# Reading a minibinder's interface with a nucleotidyltransferase family protein

The target is a nucleotidyltransferase family protein from Acidobacteriaceae.

Target sequence: MSDCEQKARCAAIVLAAGASTRLGQPKQLLRLDGESLLRRTVRLAFEAGCSPVFAVLGFNAQRMQQELLVSGAKVVVNPNWRSGMGSSLRCGISALMAEDPVPPKTMLLVCDQARLSGESLSELIRVNAQGRSLITASRYASRLGVPAIFDKQLYADLLKVEGDQGARSVIQRYLDQTTTVEFHDGIIDIDTPDDLIDLGVNS

Starting binder: MEERIKKIVRELLDEDVEKVELKALLSPDGNLQKFEAITKNGNKIKVFVLVKDEEDGSKEITFIVVKGNEVREKRVRV

Structure prediction before any mutation:
Amino acid sequence: MSDCEQKARCAAIVLAAGASTRLGQPKQLLRLDGESLLRRTVRLAFEAGCSPVFAVLGFNAQRMQQELLVSGAKVVVNPNWRSGMGSSLRCGISALMAEDPVPPKTMLLVCDQARLSGESLSELIRVNAQGRSLITASRYASRLGVPAIFDKQLYADLLKVEGDQGARSVIQRYLDQTTTVEFHDGIIDIDTPDDLIDLGVNS
Amino acid sequence: MEERIKKIVRELLDEDVEKVELKALLSPDGNLQKFEAITKNGNKIKVFVLVKDEEDGSKEITFIVVKGNEVREKRVRV
């Protein structure tokens, strides 16, 4: 019991290095209920029990660091963020592996999922802790993606992701060792930035 | 490998490394290794060496250097 609970330690990496903008602002700084999407995602990871929590920054990193003051997140700045999501993922995994001891698993998150909830993250962690899968991934109707939990055995594979590919390429390679967690709202088709506008997300 | 790591750390971080120690093999095939480089100032820098075999028989080595919140990388083809 106690040993199993200690072995369930799950870090988190929030991938937030991109330059995408909406409503005249970087997407990370859009606000939902008075909280930026970046800060919200970090907060939700901590509330779900993730530790440590890394935030990978790139575009406008100095401004984004200010947003994360006193958040508890470990900021990692990727100077090569223009090379694509692969470089940011490598940057986050590298910082994670520099921990001593290396966390036995990590969740990967992005900050542009305004519908993300603490309950969804807690369920992902719970399902991961009860199984033996190398990956526990979120399912959106017919697609798999982040947030997703990766076992330490896959850190080398995550380091090899190139270009604009994200963690989904690793999930696809290891489908036979992936457990999925359904979004209960998975029948709601949220395909566009307009969904964020309809929710009242603003600058 | 030690001399390559010293050169890479000098190039990427402008730090002079005094000592390099292998800390771990992070993959079964040995293609991901974790090193610690200790600078003359006493700074500790984590260095990861990732080897990727290419289809044409060549190898690509990625050096990843982590110091605090700074992560730098350089690739070398051999």

All structures and outcomes here are computed predictions, and none has been tested in the laboratory.

## The binder's central strands and a nearby loop

What happens with F48W, which enlarges a ring on the binder's third strand that rests against target M97 and A98? The modelled interface deteriorates sharply, so the starting binder remains the working design. The mutant cannot be placed reliably on the target, perhaps because tryptophan does not fit against this helix.

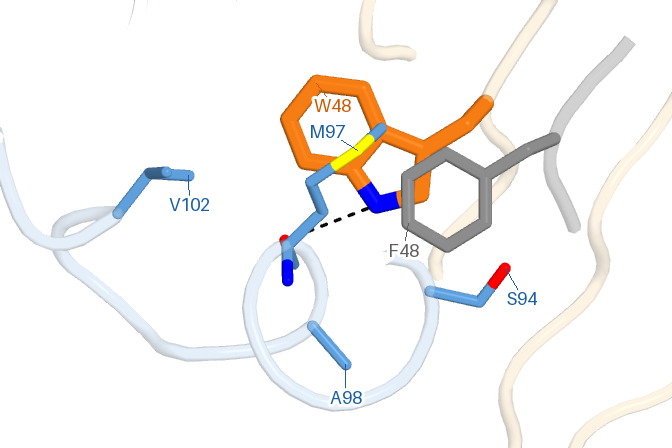
F48W, with the old side chain in gray, the new one in orange, and target S94, M97, A98 and V102 in blue. The close-ups each come from a single predicted structure, whose polar contacts are dashed; the text counts only contacts that most of the models share.

On the same strand, K46 leans on target A98, so how does K46F fare? The substitution is predicted to be beneficial and joins the working design. F46 touches the same alanine, whose methyl group probably suits a nonpolar ring better than a flexible, charged chain.

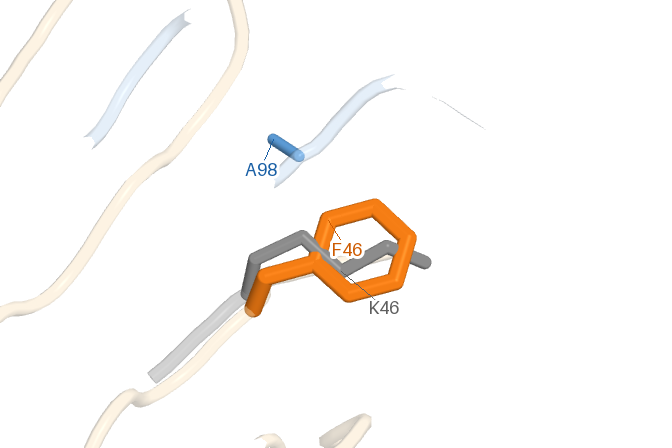
K46F beside target A98.

Does P28G matter, in a binder loop where the proline has no lasting contact with the target? It is predicted to be neutral and is not kept. Glycine finds no steady partner either. Binder K34 loses its hydrogen bond to the target's E99 backbone and binder F48 leaves target A98, apparently at little cost.

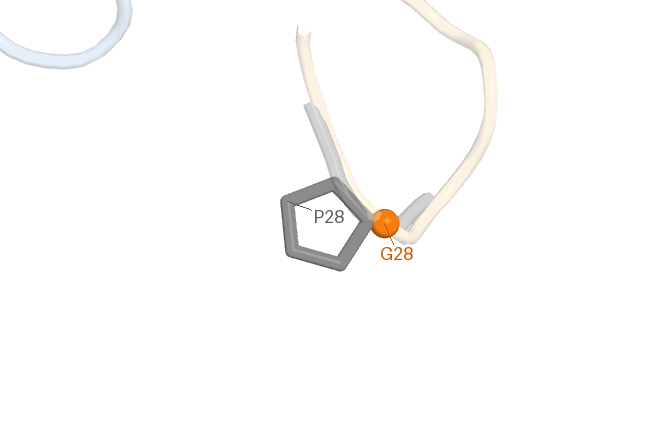
P28G, with the old binder laid onto the new pose and no target residue near enough to draw.

What of F48H, which offers target M97 and A98 a smaller, more polar ring? This is predicted to destabilize the complex greatly, and phenylalanine stays. Histidine lies against target S94 and M97 and hydrogen-bonds to the S94 backbone, while binder K34 gains packing with M97. These additions probably fail to repay the cost of burying a polar ring.

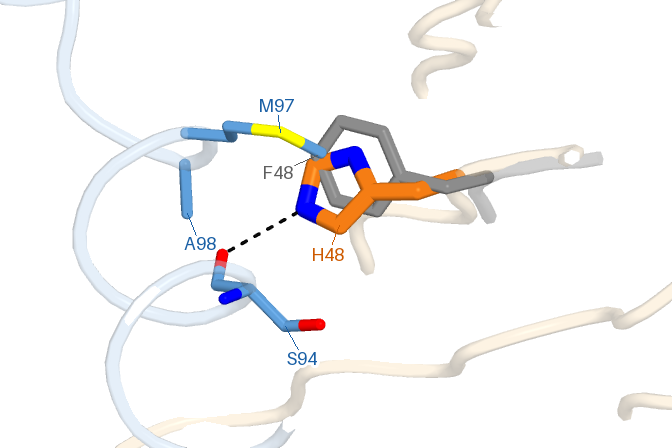
F48H with target S94, M97 and A98.

L32, on the binder's second strand, nestles among target M97, A156 and L159; what does L32Y do there? The prediction is strongly deleterious, and the mutant is dropped. No dependable binding arrangement emerges, suggesting that this nonpolar patch cannot accommodate a long ring tipped with a hydroxyl.

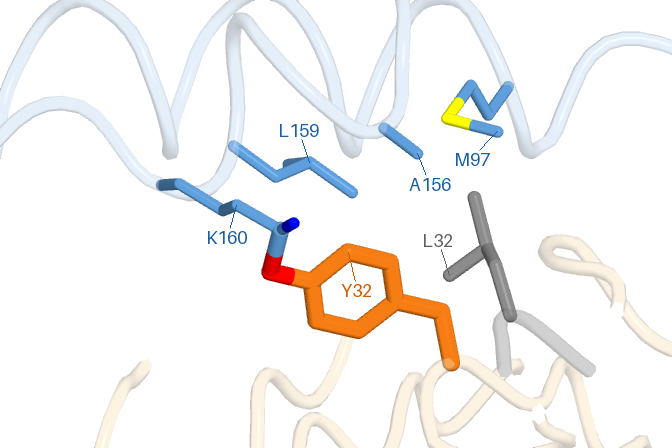
L32Y with target M97, A156, L159 and K160.

Back on the third strand, how does L50F affect a position that touches target L159 and K160? The modelled interface improves, and F50 is carried forward. The ring itself only grazes target E162, but its neighbours shift: binder L32, F48 and I64 gain target K160, S94 and R90, respectively. Meanwhile L32 loses target M97, F48 loses target A98, and binder K34 loses its bond to target E99. The benefit may come from this resettling, though no single contact explains it.

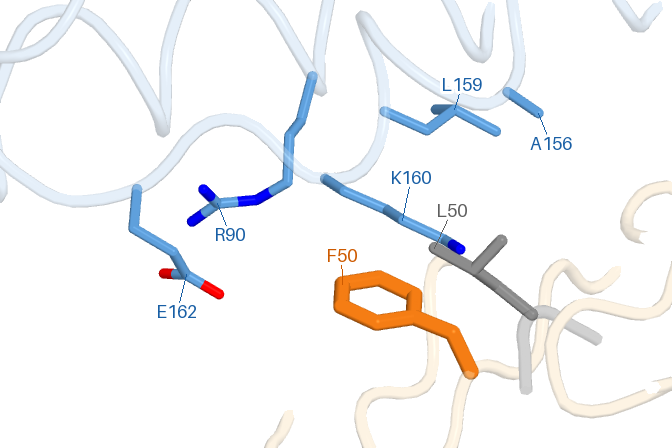
L50F with target R90, A156, L159, K160 and E162.

## The fifth strand

Binder R75 forms a salt bridge with target E162 but also sits near the like charge of target R90, so where does R75Y leave the balance? It is predicted to be highly deleterious, and arginine is retained. Tyrosine hydrogen-bonds to R90, but the salt bridge goes, as does binder I64's contact with R90. The attraction to E162 seems to matter more than the nearby repulsion.

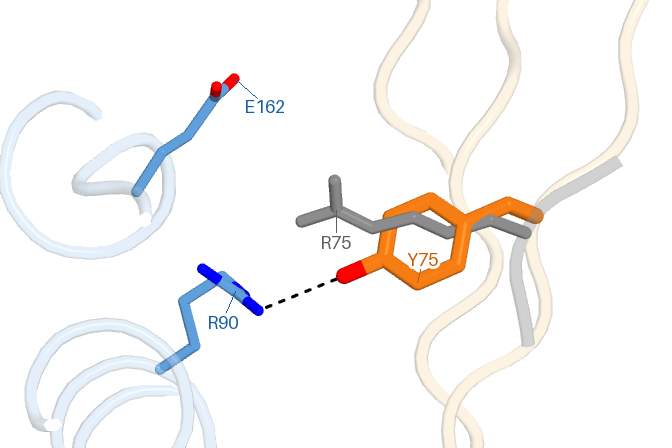
R75Y with target R90 and E162.

What follows from V71L, which lengthens a binder side chain now lying against target V76 and C91? A large destabilization of the complex is predicted, so valine stays. The mutant has no trustworthy pose. Leucine may crowd the site, and it also lacks the branching close to the backbone that suits valine to a strand.

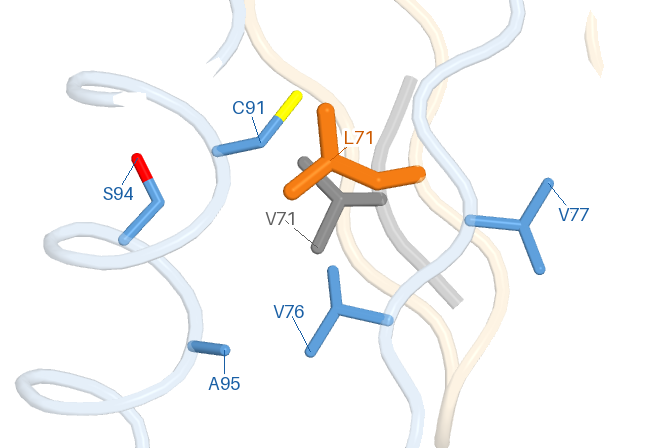
V71L with target V76, V77, C91, S94 and A95.

## Around the second and third strands

With binder L32 now touching target A156, L159 and K160, what comes of shortening it through L32V? The substitution is predicted to stabilize the complex and enters the working design. Valine keeps A156 and K160, while binder F50 takes up the contact with L159. A compact residue plausibly leaves that ring room to settle, and limited space would also fit the earlier result with tyrosine.

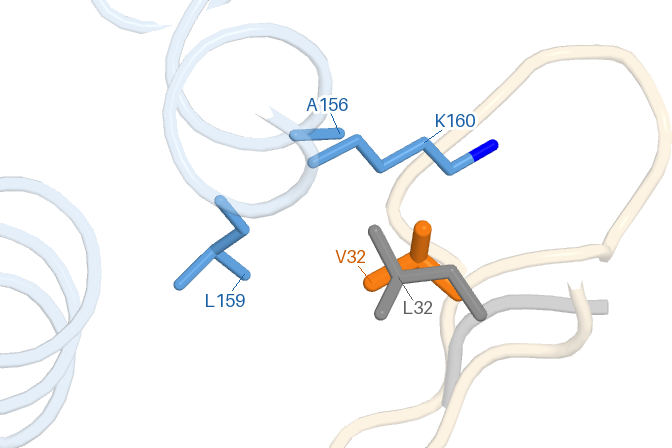
L32V with target A156, L159 and K160.

In this altered setting, what does the reversal F46K do opposite target A98? The modelled interface deteriorates, and the working design keeps F46. Lysine still reaches A98, so the difference probably lies in the character of the contact. Both directions of the exchange favor the nonpolar ring.

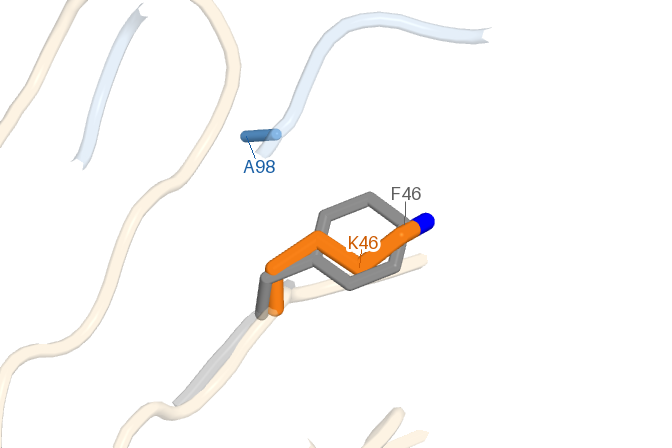
F46K beside target A98.

How about D29G, which removes a charge from a binder loop residue with no steady target partner? The modelled interface is neither better nor worse, and aspartate remains. Glycine brushes target D157, K160 and Y174, and binder P28 meets target Q153. These peripheral contacts seem to add little.

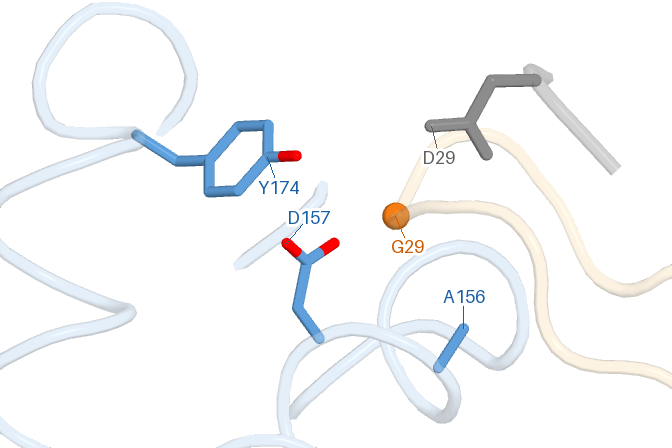
D29G near target A156, D157 and Y174, with the old binder laid onto the new pose.

Binder F48 now rests on target S94, M97 and L159; how does F48W behave in these surroundings? Once more it is predicted to be severely deleterious and is discarded. No reliable pose is found, suggesting that the intervening substitutions have not made room for tryptophan.

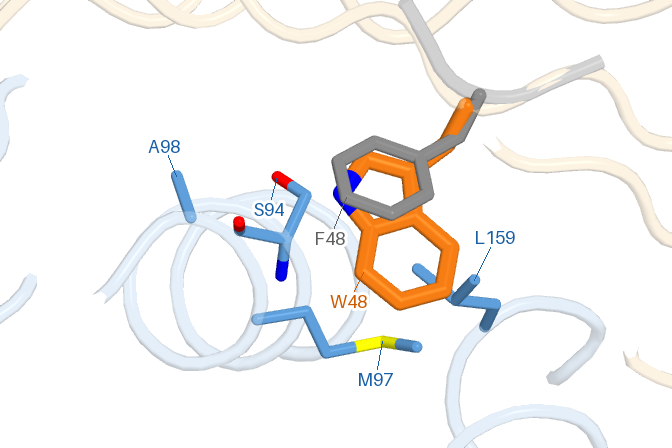
F48W laid onto the earlier design's pose, with target S94, M97, A98 and L159.

## Along the target helix from R90 to A98

What does V71M bring, with a flexible chain replacing the binder valine against target V76 and C91? The modelled interface deteriorates heavily, and the mutant is set aside. Its placement on the target is uncertain. Since leucine fares similarly, the site probably calls for valine's short, branched shape.

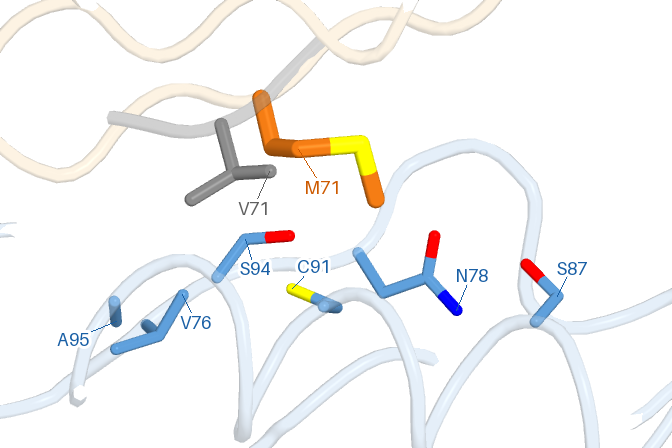
V71M with target V76, N78, S87, C91, S94 and A95.

Further along that strand, binder E73 makes a salt bridge with target R90, so what is the effect of E73M? It is predicted to destabilize the complex substantially, and glutamate is kept. There is no dependable pose from which to read contacts. Methionine cannot pair with R90, which would presumably leave that positive charge uncompensated beside binder R75.

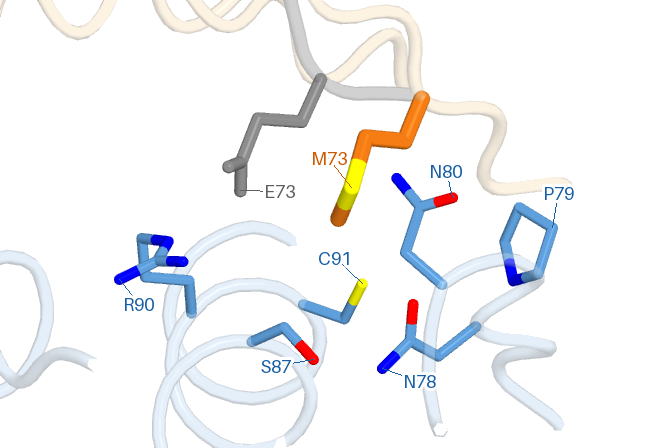
E73M with target N78, P79, N80, S87, R90 and C91.

And F48Y, which adds a hydroxyl to the binder ring lying on target S94, M97 and L159? The predicted effect is strongly deleterious, leaving the working design unchanged. This mutant also lacks a convincing pose. Tyrosine, histidine and tryptophan all alter the ring's shape and add polar atoms, so a snug, nonpolar site could explain all three.

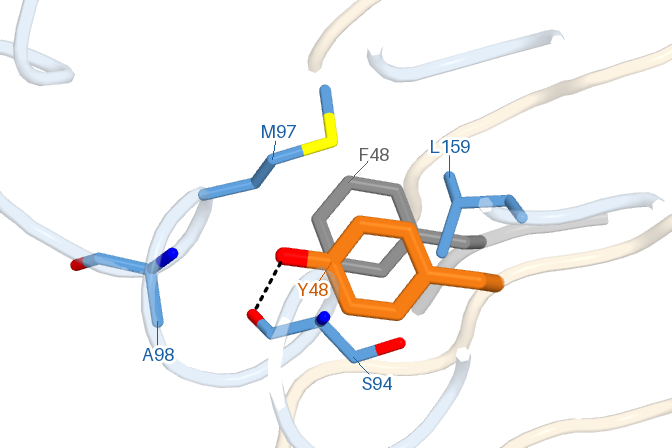
F48Y with target S94, M97, A98 and L159.

On the binder's fourth strand, V66 sits against target S94 and A98; what does V66L change? The modelled interface deteriorates greatly, and valine stays. Leucine only skims target S94, A95 and A98. Binder N69 and V71 gain backbone hydrogen bonds to the backbone of target V77, while V71 loses target V76. The longer side chain may tilt the sheet, sacrificing packing that those bonds cannot replace.

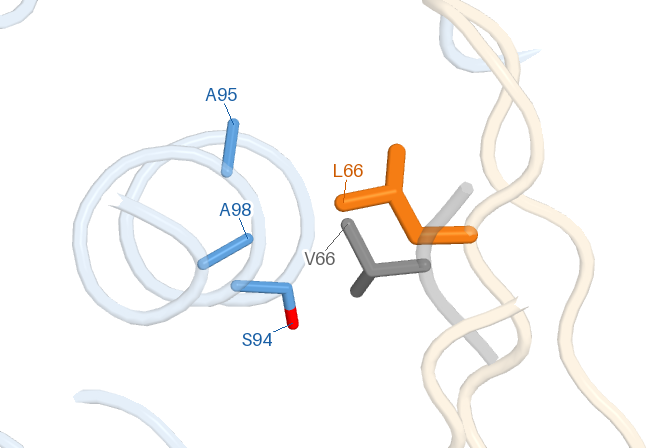
V66L with target S94, A95 and A98.

## The interface as a whole

The best design carries K46F, L50F and L32V, and its confidently modelled interface is greatly improved over the start.

Final binder: MEERIKKIVRELLDEDVEKVELKALLSPDGNVQKFEAITKNGNKIFVFVFVKDEEDGSKEITFIVVKGNEVREKRVRV

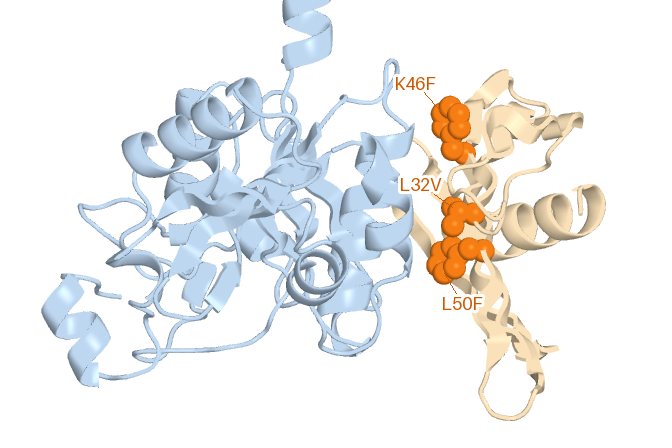
The final complex, with the target in pale blue, the binder in pale orange and the side chains that differ from the start as orange spheres.

What, then, does this target want? The predictions favor a largely nonpolar sheet laid against its helices. Binder F48 sits at the centre, on target S94, M97 and L159, flanked by F46 on target A98 and F50 on target L159 and K160. Valine is preferred at binder positions 32, 66 and 71, where every larger residue tried does worse. Binder L26 and K34 also contact target M97, but their importance is untested.

At the charged edge, the predictions favor keeping both salt bridges, binder E73 to target R90 and binder R75 to target E162. Glycine at binder loop position 28 or 29 makes little difference. The predictions argue against a larger or more polar ring at 48, extra bulk at the three valines, and giving up close packing or a salt bridge for a new hydrogen bond.